The chemical problem at this site is to cover a long, largely hydrophobic surface while accommodating the polar and charged groups scattered along it. The target is a Gfo/Idh/MocA-like oxidoreductase C-terminal domain-containing protein from Pseudomonadota, and the binder is a 64-residue minibinder with three helices. All structures here come from modelling, and the effects on binding are predicted from those models, not measured.

Target sequence: MRPVLVTWKDDVRGWHPGQEWIWRCGGLGVFDPGINALSILTHLLAQPLLLEEAHLFIPVDCDTPIAAALRLTDTQGAAIRCEFDFRQTGPPTWDIDIETDRGRLVLSKGGAVLHANDRTIVQGDDREYACLYARFAQVVHERRVDVDLAPLRLVADAFLRGRRTAVAAFAAAGEG

Starting binder sequence: MPFGLTREELEEGLDIVLEDEEARELFSAVAPNASREQALHIFAKLFSSTTFASAYIEVFREFQ

The binder's first two helices meet the target around V140, V145 and L152, while the third runs from the target's W21 past H43 to a group of strands. Each candidate is compared with the baseline, the best design up to that point.

## Candidate 1: E9L

E9L is predicted to leave the stability of the complex about the same. The glutamate, in the binder's first helix, only grazes the target's F136 and V140, whereas leucine packs against both and against A137. The chemistry looks better matched, but it brings no clear benefit, and the binder's P32 also loses contact with the target's C25. The baseline keeps E9.

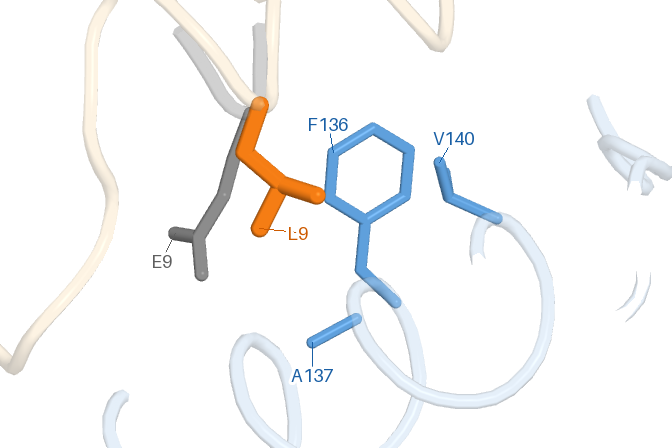
E9L beside the target's F136, A137 and V140, with the old side chain in gray, the new one in orange and target residues in blue. Throughout, dashed lines are the polar contacts of just the one model drawn; some don't hold up in repeat predictions, and the text doesn't count them.

## Candidate 2: F52M

F52M is predicted to stabilize the complex. In the binder's third helix, phenylalanine rests on the target's Q123 and Y129. Methionine lies instead against the target's I40, G111 and E128, and its backbone hydrogen-bonds to Q123. A flexible, unbranched side chain probably settles into this space more easily than a rigid ring. The binder's I16 loses its packing on the target's V140, but the net effect is favorable and M52 enters the baseline.

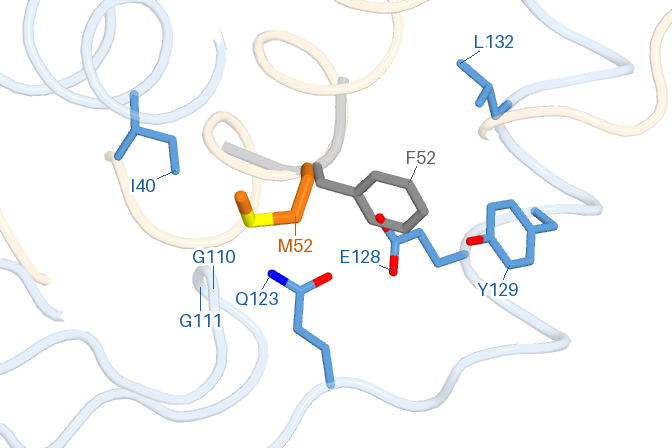
F52M with the target's I40, G111, Q123, E128 and Y129.

## Candidate 3: L46M

Predicted affinity is essentially unchanged with L46M. Leucine sits midway along the binder's third helix, in a hydrophobic patch formed by the target's I35, V147, P151 and L152, and methionine reaches the same residues. Next door, the binder's K45 gains packing and a hydrogen bond with the target's N36. The patch seems to accept either aliphatic shape, and L46 stays.

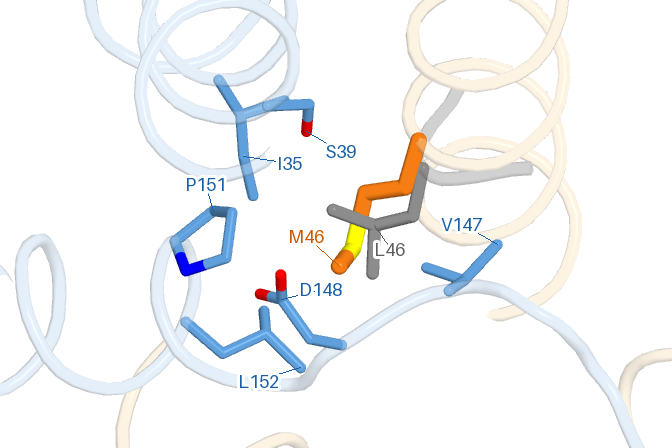
L46M among the target's I35, V147, P151 and L152.

## Candidate 4: T51A

T51A is predicted to be harmless, though no improvement. Threonine in the binder's third helix packs on the target's L132, and alanine still does, suggesting that the hydroxyl and extra methyl contribute little. Elsewhere, the binder's I57 gains contact with the target's L44 while its F47 leaves L132. The substitution is not kept.

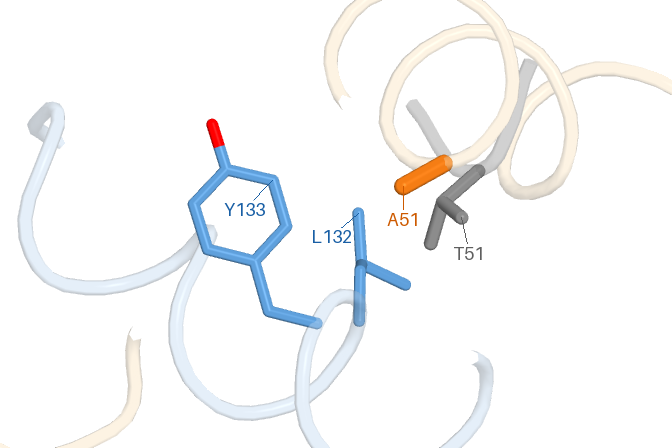
T51A next to the target's L132 and Y133.

## Candidate 5: I57V

With I57V, the design is expected to bind about as well as the baseline. Isoleucine, late in the binder's third helix, leans on the target's H43, while the shorter valine only brushes H43 and L44. Close packing from this position appears dispensable. The baseline retains isoleucine.

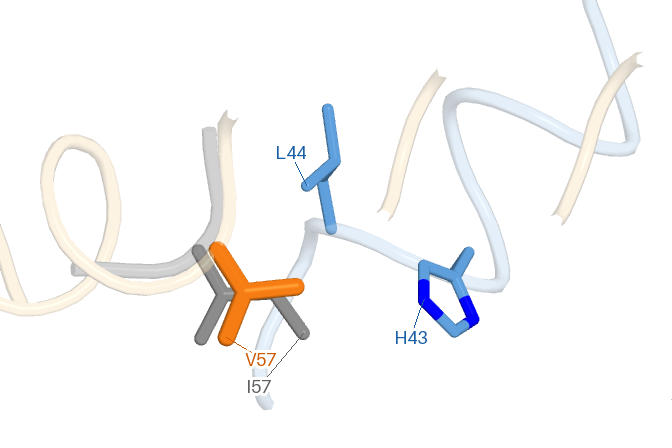
I57V near the target's H43 and L44.

## Candidate 6: Y56L

Y56L is predicted to destabilize the complex. This tyrosine in the third helix packs against the target's L44, L107, G111, L114 and Q123, and hydrogen-bonds to Q123 and the backbone of G111 and A112. Leucine packs only on I40 and L107 and has no polar group to replace the hydroxyl.

Contacts shift farther away too, including loss of the hydrogen bond from the binder's S49 to the target's N36. Tyrosine probably suits this place by combining a broad nonpolar face with a polar tip, although this substitution cannot separate the two roles. Y56 stays.

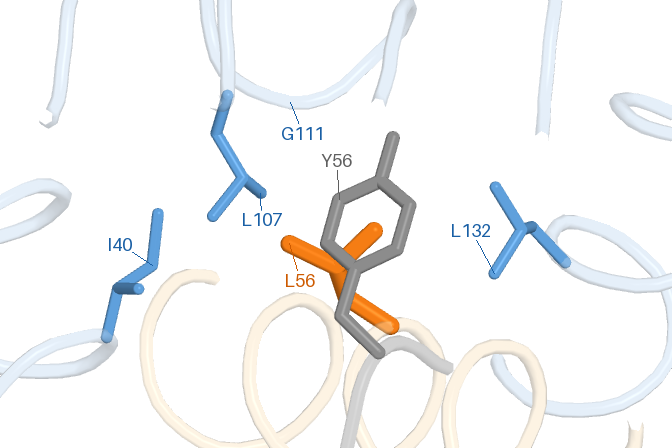
Y56L with the target's I40, L107, G111 and L132, the old binder superposed on the new pose.

## Candidate 7: L46F

The L46F variant is expected to be a weaker binder. Phenylalanine keeps leucine's contacts with the target's V147 and L152 but gives up I35 and P151, so a larger side chain covers less of the patch. Since methionine preserves the whole set and is tolerated, the likely difficulty is the ring's bulk and rigidity. Leucine remains in the baseline.

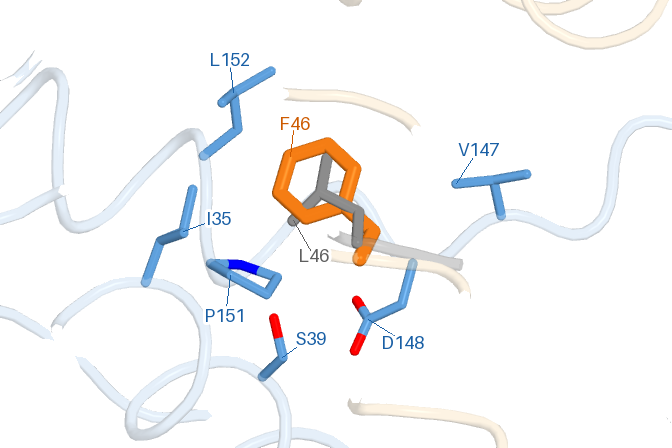
L46F among the target's I35, V147, P151 and L152.

## Candidate 8: F43D

Predicted affinity is lower with F43D. The phenylalanine projects from the binder's third helix onto the target's F136, V145 and V147, whereas aspartate finds no lasting partner. The binder's K45 also slips off the target's I35. A short carboxylate cannot cover this greasy surface and would be costly to strip of water there, and either effect could account for the result. F43 is retained.

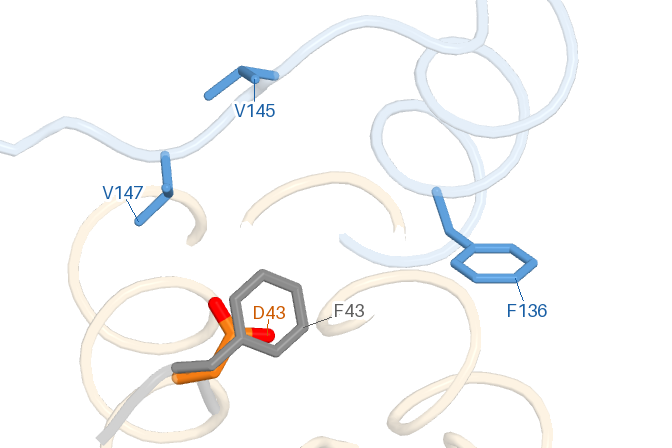
F43D facing the target's F136, V145 and V147.

## Candidate 9: L5D

L5D is predicted to be neither helpful nor harmful. Leucine in the binder's N-terminal loop packs on the target's Y133 and F136, and aspartate makes no persistent contact, although the binder's neighboring T6 picks up Y133. Compared with position 43, this loop is presumably freer to rearrange and leave a charge in solvent. The baseline keeps L5.

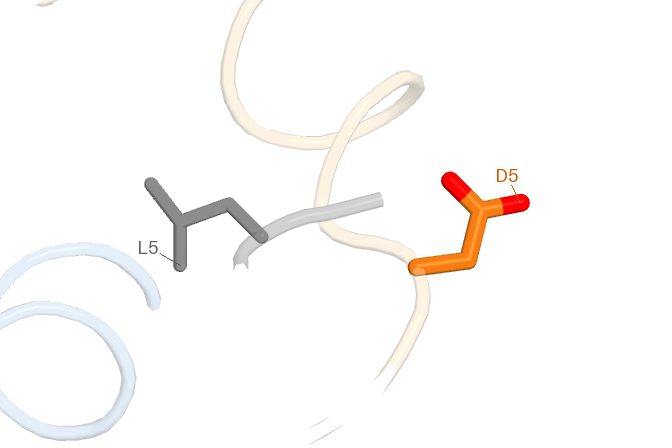
L5D, with the old binder superposed on the new pose and no target residue near enough to show.

## Candidate 10: V17I

V17I makes no clear difference to predicted affinity. Valine in the binder's first helix touches the target's V145 and V147, and isoleucine extends that packing to L149. The binder's F47 backbone and T51 also gain hydrogen bonds to the target's R135, but its F43 loses packing on F136 and V147. These gains and losses may roughly cancel, and valine stays.

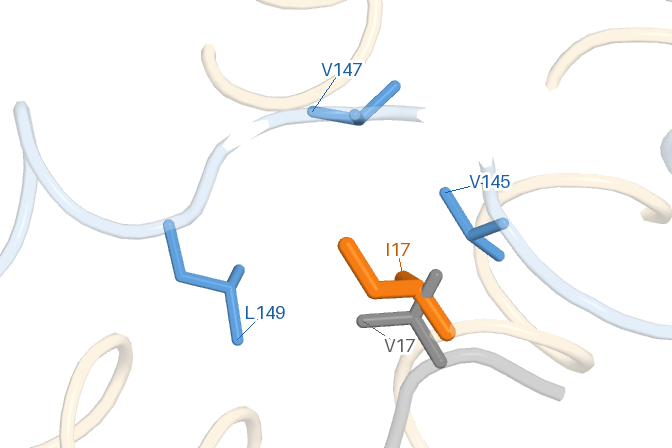
V17I alongside the target's V145, V147 and L149.

## Candidate 11: F3I

The complex is predicted to be about equally stable with F3I. Near the binder's N-terminus, phenylalanine lies against the target's Y133, which isoleucine scarcely reaches. As with position 5, packing from this loop seems to count for little. The substitution is not carried forward.

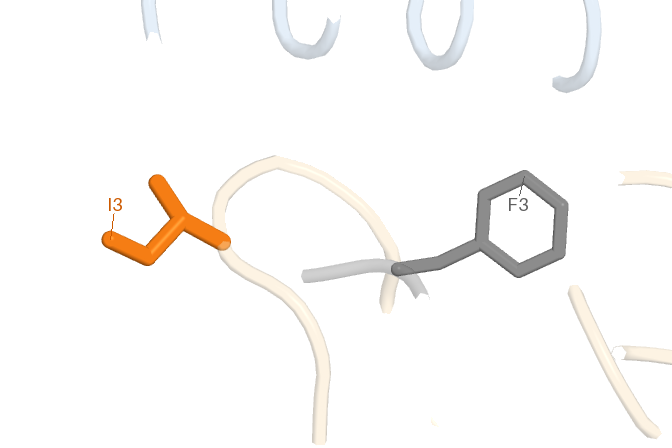
F3I, with the old binder overlaid on the new pose and no target residue close enough to draw.

## Candidate 12: A53G

A53G is predicted to destabilize the complex severely. The alanine methyl points from the binder's third helix into the target's I40, H43 and L44, and glycine is left with only faint contact to I40 and H43. The binder's M52 loses its packing on the target's G111 and its backbone hydrogen bond to Q123, while the binder's L46 comes off the target's P151.

Removing the methyl probably leaves a gap at a closely fitted spot, and glycine's flexibility may also loosen the helix that positions these other side chains. A53 stays.

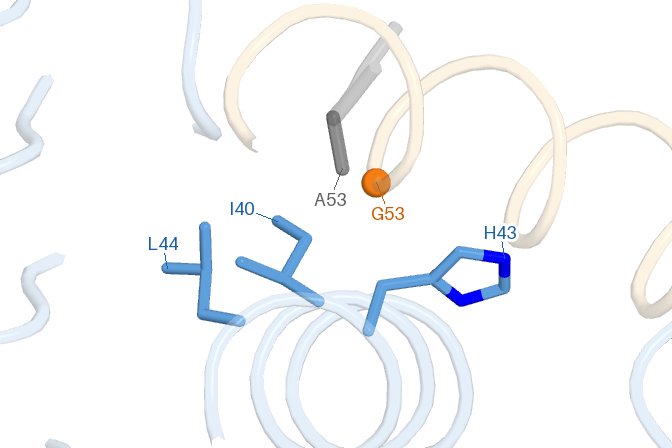
A53G against the target's I40, H43 and L44.

## Candidate 13: I16L

I16L is expected to bind much as the baseline does. Isoleucine in the binder's first helix packs on the target's R143 and V145, while leucine keeps R143 and trades V145 for V140. Exchanging one valine surface for another looks like an even swap, and I16 is retained.

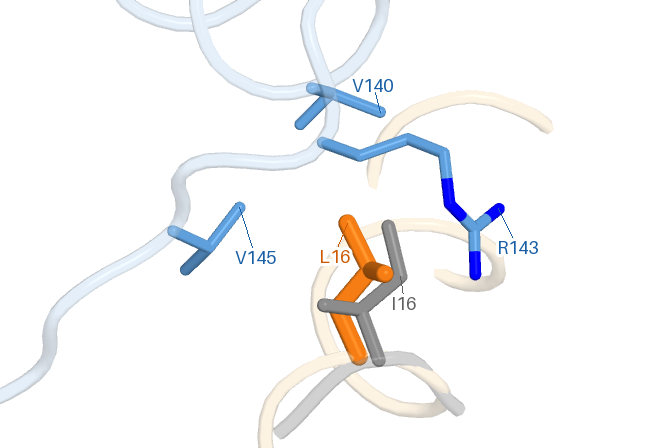
I16L beside the target's V140, R143 and V145.

## Candidate 14: T50Q

Predicted affinity is higher with T50Q. Threonine, in the middle of the binder's third helix, contacts only the target's H43. Glutamine packs on S39, H43 and D148 and hydrogen-bonds to the backbone of D148, while its own backbone hydrogen-bonds to H43. Its length and amide tip apparently let it bridge a target helix and a nearby loop.

Some packing disappears elsewhere, as the binder's V17, A23 and F47 leave the target's V147, L149 and L132, respectively. The balance is still favorable, and Q50 joins M52 in the baseline.

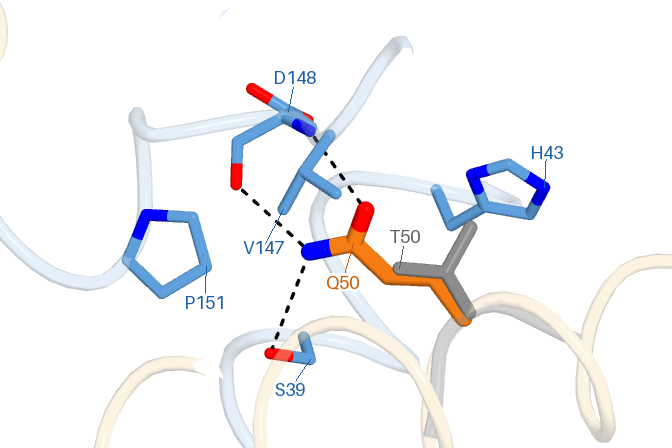
T50Q with the target's S39, H43, V147, D148 and P151.

## Candidate 15: S48D

S48D is predicted to be harmless, with no gain over the updated baseline. Although the position lies in the binder's third helix, neither serine nor aspartate holds a contact with the target. The added charge can presumably stay hydrated. Serine is kept.

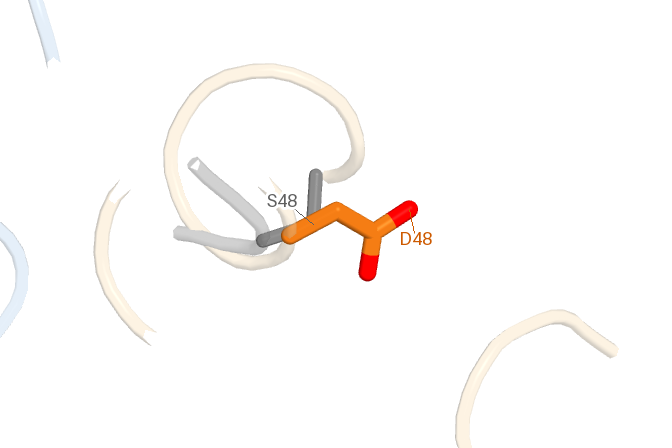
S48D, with no target residue within drawing range.

## Candidate 16: F47Y

F47Y leaves predicted affinity about where it was. Phenylalanine in the binder's third helix packs on the target's F136 and V147, and tyrosine keeps only F136, with no hydrogen bond to the target from its hydroxyl. The binder's E9 also gains packing on F136. The site seems to tolerate either ring, and F47 remains.

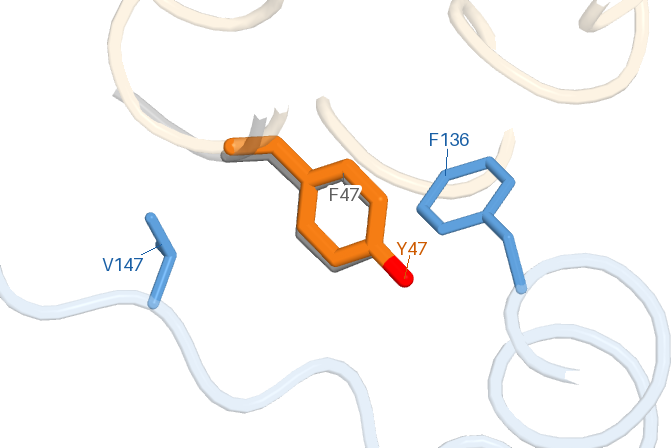
F47Y next to the target's F136 and V147.

## Candidate 17: T51A

T51A, now tested next to Q50, is again predicted to have little effect on the stability of the complex. Alanine preserves threonine's packing on the target's L132, and the binder's E9 gains contact with the target's F136. The same answer in both backgrounds suggests that a methyl is enough here. The baseline keeps threonine.

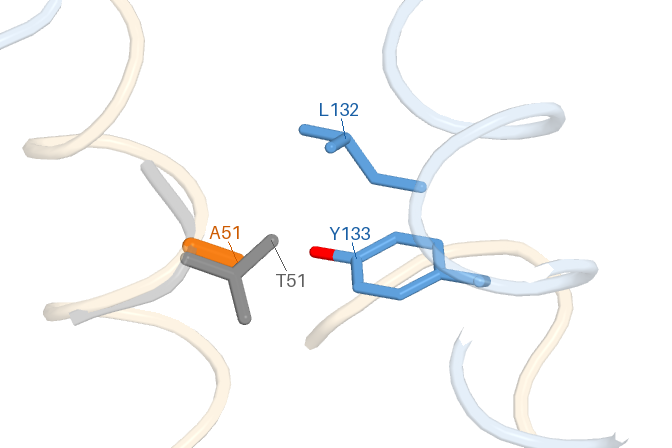
T51A in the Q50 background, beside the target's L132 and Y133.

## Candidate 18: E12R

E12R is expected to be neither a stronger nor a weaker binder. Glutamate in the binder's first helix packs on the target's V140 and forms a salt bridge with R143, while arginine keeps only the packing. The ion pair may be worth little if it is exposed to water, and new contacts from the binder's E9 and F47 to the target's F136 and L132, respectively, may compensate. E12 stays.

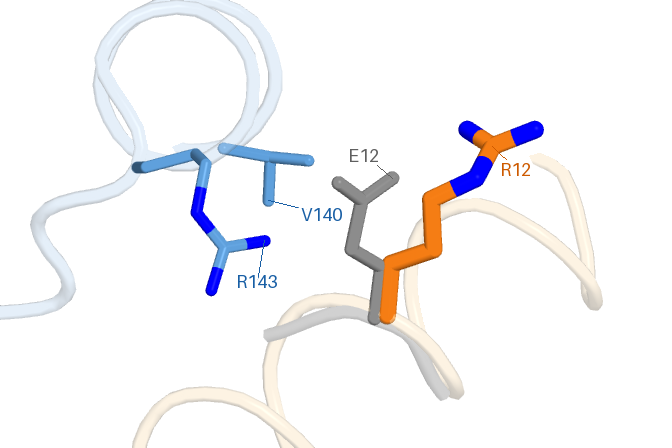
E12R near the target's V140 and R143.

## What the target asks of a binder

The best design overall is T50Q/F52M, which is expected to be a much stronger binder than the starting sequence and has a confidently modelled interface.

Final binder sequence: MPFGLTREELEEGLDIVLEDEEARELFSAVAPNASREQALHIFAKLFSSQTMASAYIEVFREFQ

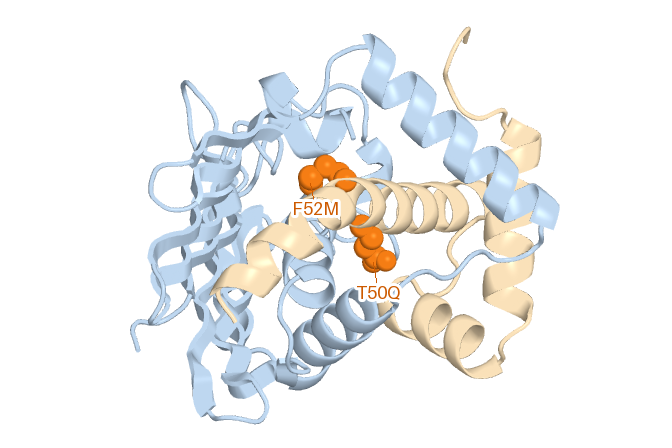
The final complex, with the target in pale blue, the binder in pale orange and the substituted side chains Q50 and M52 as orange spheres.

The predictions place the decisive positions on the binder's third helix. They favor a large hydrophobe at 43 over the target's F136, V145 and V147, and leucine or methionine at 46 against the target's I35 and P151. At binder position 50 they favor glutamine, which reaches the target's D148 backbone, and at 52 a flexible methionine. Alanine suits position 53, facing the target's I40, H43 and L44, and tyrosine at 56 supplies both packing and hydrogen bonds around the target's G111.

The binder's L26, V30, F60 and F63 also pack extensively in the model, and its K45 pairs with the target's D32, but their importance is untested. The substitutions tried in the N-terminal loop, the first helix and binder positions 47, 48, 51 and 57 make little predicted difference, even when they add contacts.

The changes to avoid in the binder, according to these predictions, are aspartate at 43, a bulky ring at 46, leucine in place of tyrosine at 56 and, above all, glycine at 53.